# A minibinder against a salmonid fibronectin type-III domain protein

The target was a fibronectin type-III domain-containing protein from Salmonidae, the salmon family, and the sequence used may represent just one of its domains.

Target sequence: MFPLFLPDPSRLRNMHCFPKSSSSISCSWTFPDSQWDSYTVEVRQQDSWELVYALRLARDSTLLNLENLQPHRRYSVAVRVASAGLSSPAVEENVVTMIDRE

The site comprised target strand residues Q45 and E50 through L57, together with loop residues N68 through P71 and D100. The binder was an 87-residue miniprotein.

Starting binder sequence: SLYSVEIDGQEILVSPKVLLNMARNAAKSDDVEDLKKLLEVIEENADDIKALMASDAESRDAGKEIRKYLKEKGGEGLPITDVFDVQ

Here is the predicted structure of the unmutated complex.
Amino acid sequence: MFPLFLPDPSRLRNMHCFPKSSSSISCSWTFPDSQWDSYTVEVRQQDSWELVYALRLARDSTLLNLENLQPHRRYSVAVRVASAGLSSPAVEENVVTMIDRE
Amino acid sequence: SLYSVEIDGQEILVSPKVLLNMARNAAKSDDVEDLKKLLEVIEENADDIKALMASDAESRDAGKEIRKYLKEKGGEGLPITDVFDVQ
């Protein structure tokens, strides 16, 4: 049996998240410095630590738009680079959605 | 617990609260086709959705908005459901 050892991919660079609205968040980043195939995303509501989204993004993604969130809530967005079955350390940002105006 | 929903040909996993918000927003946009898909998932998980609306005011309000839309659109091929009925 020959174990295969590959280095973990490098984490995302220059990740920044901001609220777009009372129900939406946008995040952007630059491409990793190492080989990569895709990204995995987990979004948690921070007060409860409840996982509210899990998804994968294509290799060429530098932008994540999250919709259908609740107003004035703190979310943790964690993004990992994936390559050949390996994952980078997560880059995490906390973002608070805007107040619902009416 | 996450539910699988298909958006633009891609599967995403969402919480019950996000699922309800998606359905409410589909109703507000008059997006009947997306609402039909979302209602199927909601009905498959009706016990969880009812429990959420019983325990969370924001989720209960979303359910009321969806129910109002369904009453206004009666007969447009939307599934008949009592998941959102208020006693």

At the outset, the binder's second strand and the loop after it ran alongside the target, with backbone hydrogen bonds from binder L13 to target A54 and from binder S15 to target V52. The binder's first helix lay against target Y53 and N68, and its third helix reached target Q70 and R73.

All structures and outcomes here came from computation, and none was measured in an experiment. Each step was compared with the working design, the highest-ranked sequence up to that point.

## The third helix and the target's Q70

In step 1, E58D left predicted binding about unchanged. Binder E58, in the third helix, had formed a hydrogen bond with target Q70 and a salt bridge with target R73. Aspartate kept the charge but, being one carbon shorter, only grazed Q70 and no longer paired with R73. These polar contacts apparently contributed little, and the starting sequence remained the working design.

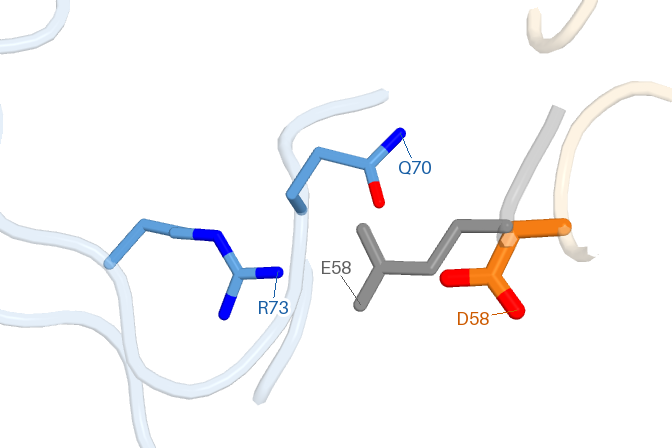
E58D beside target Q70 and R73, with the old side chain in gray, the new one in orange and target residues in blue. The close-ups each come from a single predicted structure, whose polar contacts are dashed; a bond that most other predictions lack is treated as absent in the text.

## The paired strand and the first helix

Step 2, S15F, ranked far lower. Binder S15, in the loop between the second strand and first helix, had rested against target V52 and hydrogen-bonded to it backbone to backbone. With phenylalanine, the complex could not be modelled with confidence. Where two backbones approach this closely, a large ring may simply have nowhere to go.

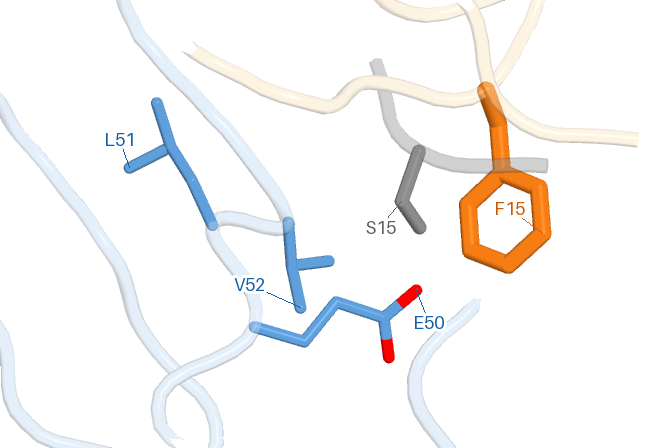
S15F with target E50, L51 and V52.

V18N, in step 3, was predicted to be very harmful. Binder V18 had packed from the first helix onto the ring of target Y53, whereas the asparagine variant had no reliable placement. Burying a polar amide at a hydrophobic contact costs it its hydrogen bonds to water, which probably explained the loss. Valine stayed.

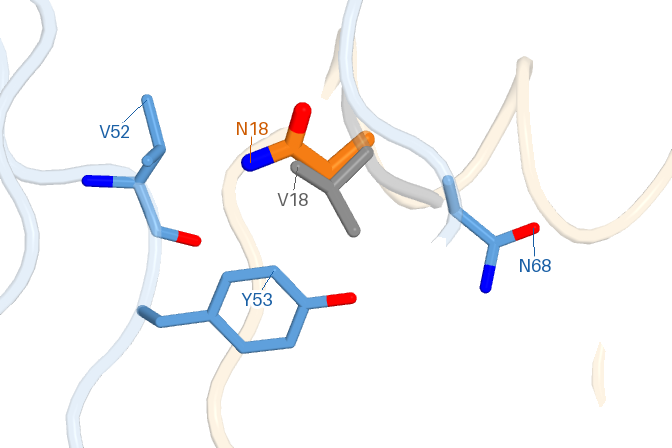
V18N laid onto the earlier design's pose, with target V52, Y53 and N68.

Step 4 introduced P16V, which ranked level with the working design and was not kept. Binder P16, at the start of the first helix, had only brushed target E50, and valine made no lasting contact with the target. Further along the helix, binder N21 stopped packing against target N68, at no evident net cost.

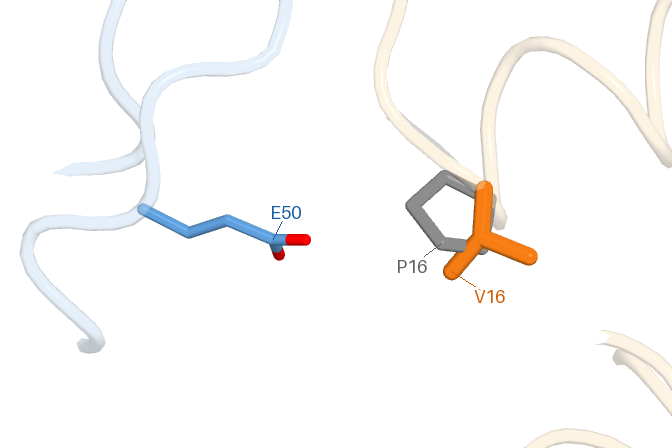
P16V near target E50.

In step 5, I12L/M22L was far inferior by the score. Binder I12 had packed from the second strand onto target L55, and binder M22 from the first helix onto target N68. Both mutations preserved hydrophobic character, yet no dependable complex emerged. Shape may have mattered, since leucine lacks both isoleucine's strand-favoring branch near the backbone and methionine's flexible reach. Neither mutation was tested alone, so the loss could not be assigned to either.

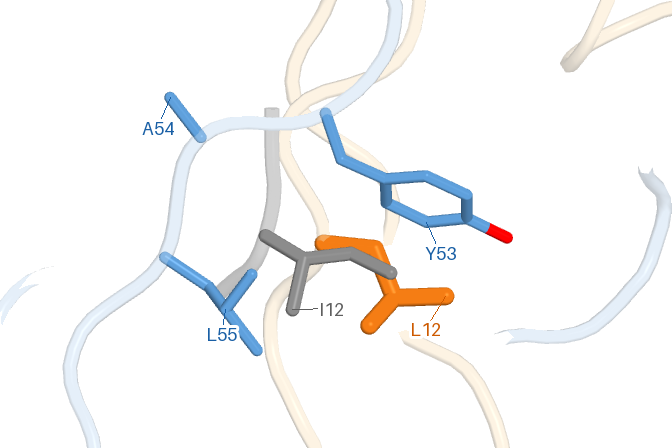
I12L laid onto the earlier design's pose, with target Y53, A54 and L55.

With P16A in step 6, predicted binding was greatly improved, and this variant became the working design. Alanine gave up proline's glancing contact with target E50 and made no steady contact of its own, so its contacts did not explain the gain. Removing proline was not enough, because valine had brought no benefit. Alanine is smaller than valine and more favorable in a helix, and it may have let the start of the binder's first helix settle better.

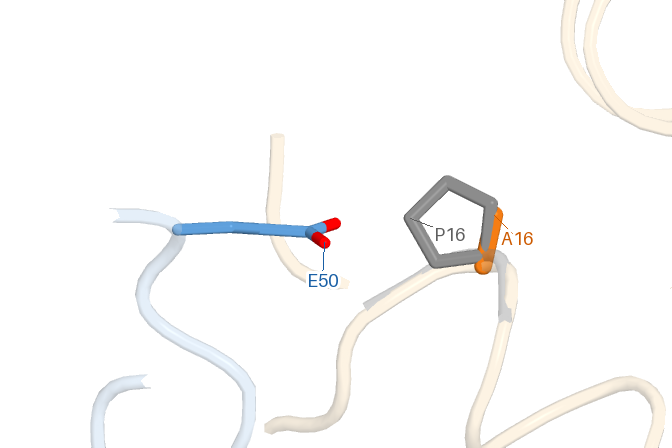
P16A near target E50.

## The contact at A54 and the outlying helices

Step 7 combined L13E/E43D and ranked lower, so it was dropped. Binder E13 retained both the backbone hydrogen bond and the packing that L13 had with target A54. Position 43, in the binder's second helix, had no stable target contact before or after. However, a salt bridge in the working design between binder K17 and target E50 disappeared. That loss, a charge next to the nonpolar A54, or aspartate's weaker helix preference could each have contributed.

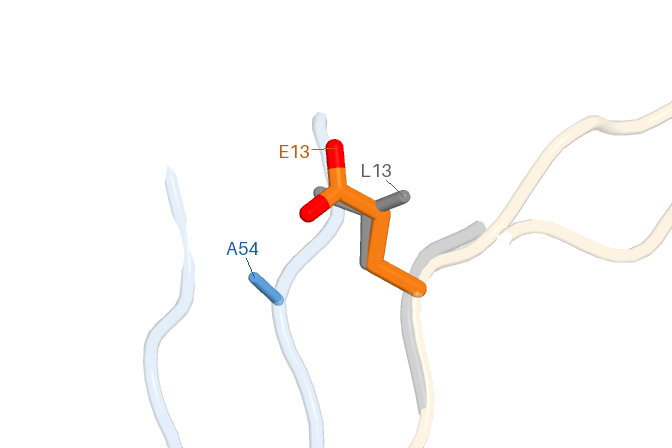
L13E against target A54.

L13F, in step 8, was predicted to be harmless but offered no gain and was not adopted at this point. Phenylalanine packed on target A54 as leucine had, and the backbone hydrogen bond persisted. That bond does not involve the side chain, and the position evidently had room for an aromatic ring.

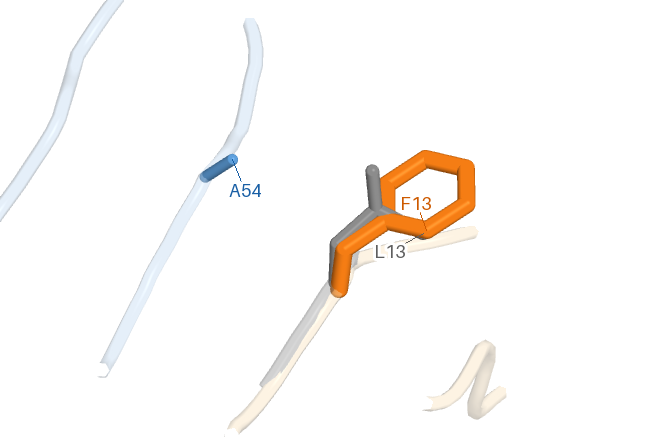
L13F against target A54.

In step 9, Y69F reduced predicted binding. Neither residue at this position in the binder's third helix touched the target consistently, so the contacts gave no explanation. The tyrosine hydroxyl, which phenylalanine lacks, may have supported the binder's own fold. Y69 was retained.

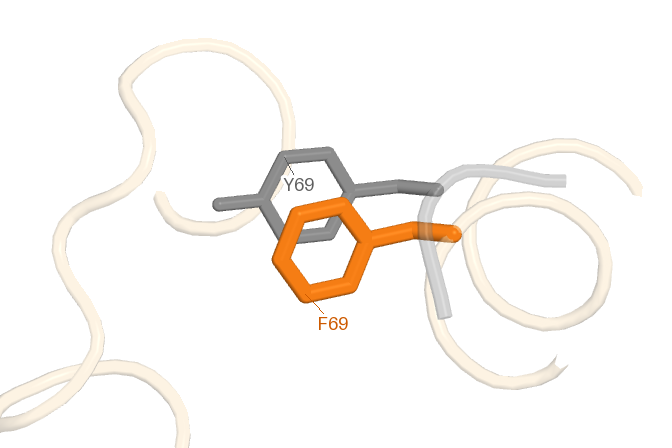
Y69F, with no target residue close enough to be drawn.

## Contacts along L51 to R56 and at N68

S15Y/N21H ranked far lower in step 10, and the model could not place the binder confidently. Binder S15 had paired with target V52, while binder N21 had packed on target N68 and hydrogen-bonded to its backbone. The earlier result with S15F made the ring at position 15 a plausible cause, but the effect of histidine at 21 could not be separated from it.

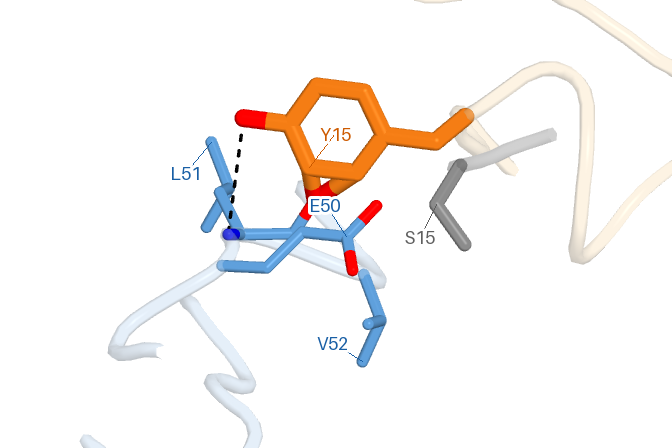
S15Y with target E50, L51 and V52.

Step 11, N21Y/M22D, sharply reduced predicted binding and likewise left the pose uncertain. These neighbors in the binder's first helix had both lain against target N68. Tyrosine replaced a compact hydrogen-bonding amide with a bulky ring, and aspartate replaced a flexible nonpolar chain with a short charged one. Either could have disturbed the fit against the target's loop.

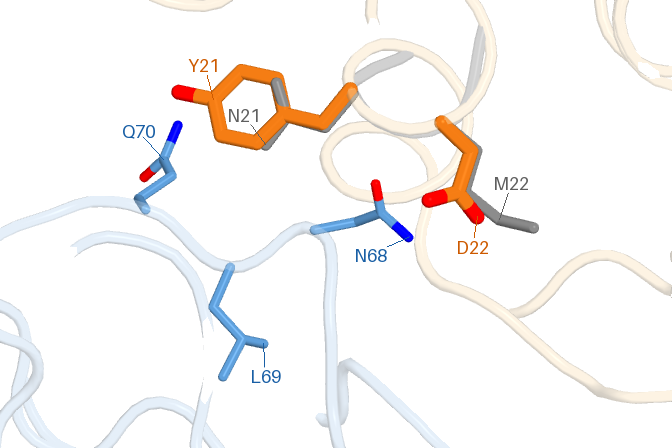
N21Y/M22D laid onto the earlier design's pose, with target N68, L69 and Q70.

In step 12, L2F/V14S was predicted to be very harmful, with no trustworthy binding arrangement. Binder L2, in a loop near the N terminus, had packed on target L51, and binder V14, in the second strand, on target Y53. Serine offers little nonpolar surface to a tyrosine ring, and phenylalanine may have fitted poorly against L51. Their individual effects remained unknown.

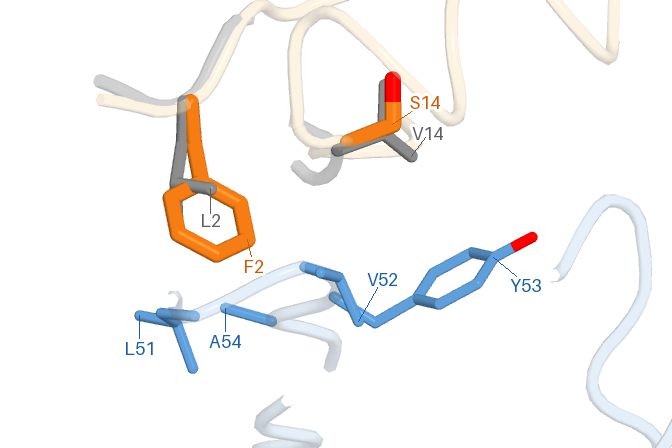
L2F/V14S laid onto the earlier design's pose, with target L51, V52, Y53 and A54.

The Q10Y variant of step 13 was far inferior by the score. Binder Q10, in the second strand, had hydrogen-bonded to the backbone of target R56, whereas tyrosine held no steady contact. Glutamine's flexible amide seemed to secure this end of the paired strands in a way that a rigid ring could not. The working design still carried only P16A.

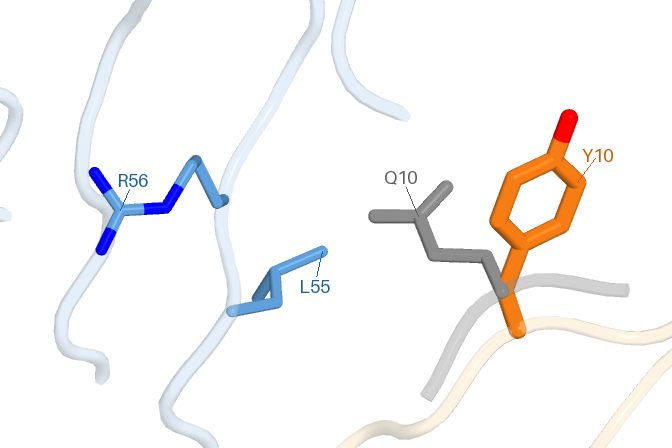
Q10Y with target L55 and R56.

## The first and third helices

L20I, in step 14, improved predicted binding and was carried forward. Neither leucine nor isoleucine at this position in the binder's first helix made a steady target contact, but other contacts shifted. Binder K17 gained a hydrogen bond to target Q45 and binder V18 began packing on target V52, while binder E58 lost its hydrogen bond to target Q70. Altered packing within the binder may have nudged the first helix into a better position.

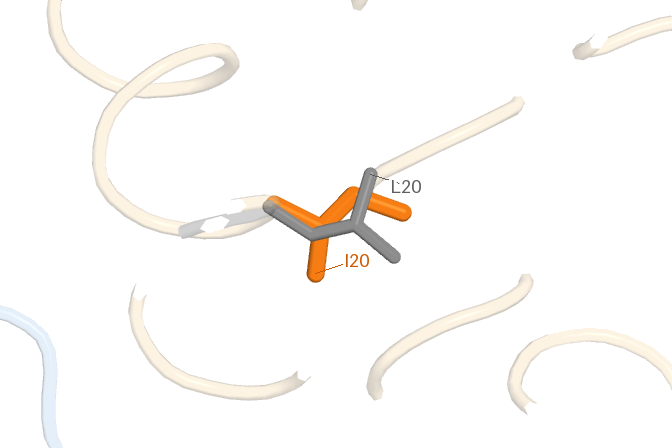
L20I, with no target residue close enough to be drawn.

Step 15, L13F/E58Y, ranked higher, and both mutations entered the working design. Binder F13 kept leucine's contacts with target A54. Binder E58 had by then packed on target Q70 and P71 and formed a salt bridge with target R73, and tyrosine kept the packing without the salt bridge. Aromatic rings often sit well against proline, and E58D had already suggested that the salt bridge was dispensable. The neutral result for L13F alone hinted at a role for Y58, but it came from an earlier working design, so the gain belonged to the pair.

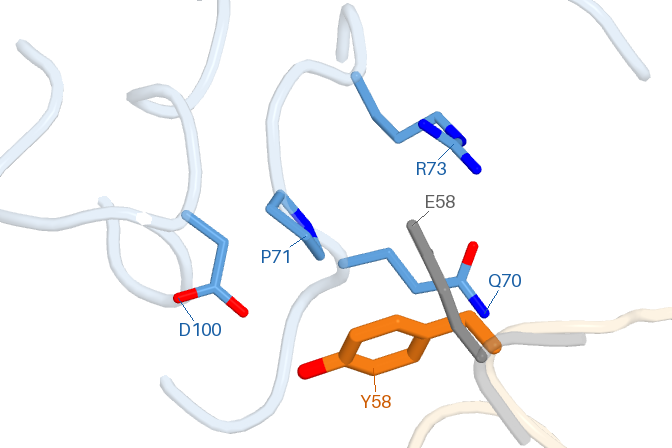
E58Y with target Q70, P71, R73 and D100.

## The loop beside V52

With S15W in step 16, predicted binding was greatly reduced. Serine's backbone pairing and packing with target V52 gave way to a complex that could not be modelled reliably. Every aromatic residue tried at binder position 15 had now accompanied a large loss, consistent with a tight space beside the target's strand. Serine was kept.

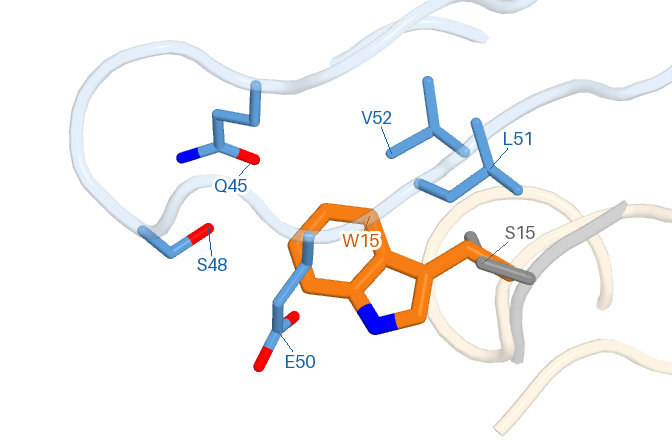
S15W with target Q45, S48, E50, L51 and V52.

## The interface as a whole

The best design overall came from step 15 and carried L13F/P16A/L20I/E58Y. It ranked far higher than the starting design, and its interface was predicted with confidence.

Final binder sequence: SLYSVEIDGQEIFVSAKVLINMARNAAKSDDVEDLKKLLEVIEENADDIKALMASDAYSRDAGKEIRKYLKEKGGEGLPITDVFDVQ

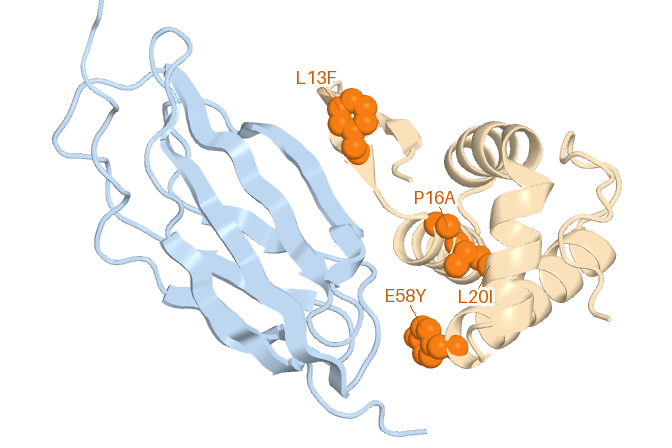
The whole final complex, with the target in pale blue, the binder in pale orange and side chains that differ from the start as orange spheres.

The predictions favored a binder strand paired with the target's backbone at V52 and A54, with a small residue at binder position 15, leucine or phenylalanine at 13, and glutamine at 10 to reach the backbone of target R56. Nonpolar binder residues L2, I12, V14 and V18 covered target L51, V52, Y53 and L55, although among these only V18 was tested alone.

Around that core, the preferred design placed binder K17 against target Q45 and E50, and binder N21, M22 and N25 against target N68. Binder D56 hydrogen-bonded to target Q70, and binder Y58 packed on target Q70 and P71, with no apparent need for a salt bridge to R73. Away from direct contact, the predictions favored alanine at binder position 16, isoleucine at 20 and tyrosine at 69.

They argued most clearly against aromatic rings at binder position 15, tyrosine at 10 and a polar amide at 18. On the weaker evidence of paired mutations, they also discouraged a charge at 13, a polar residue at 14, and reshaping the side chains at 2, 12, 21 and 22.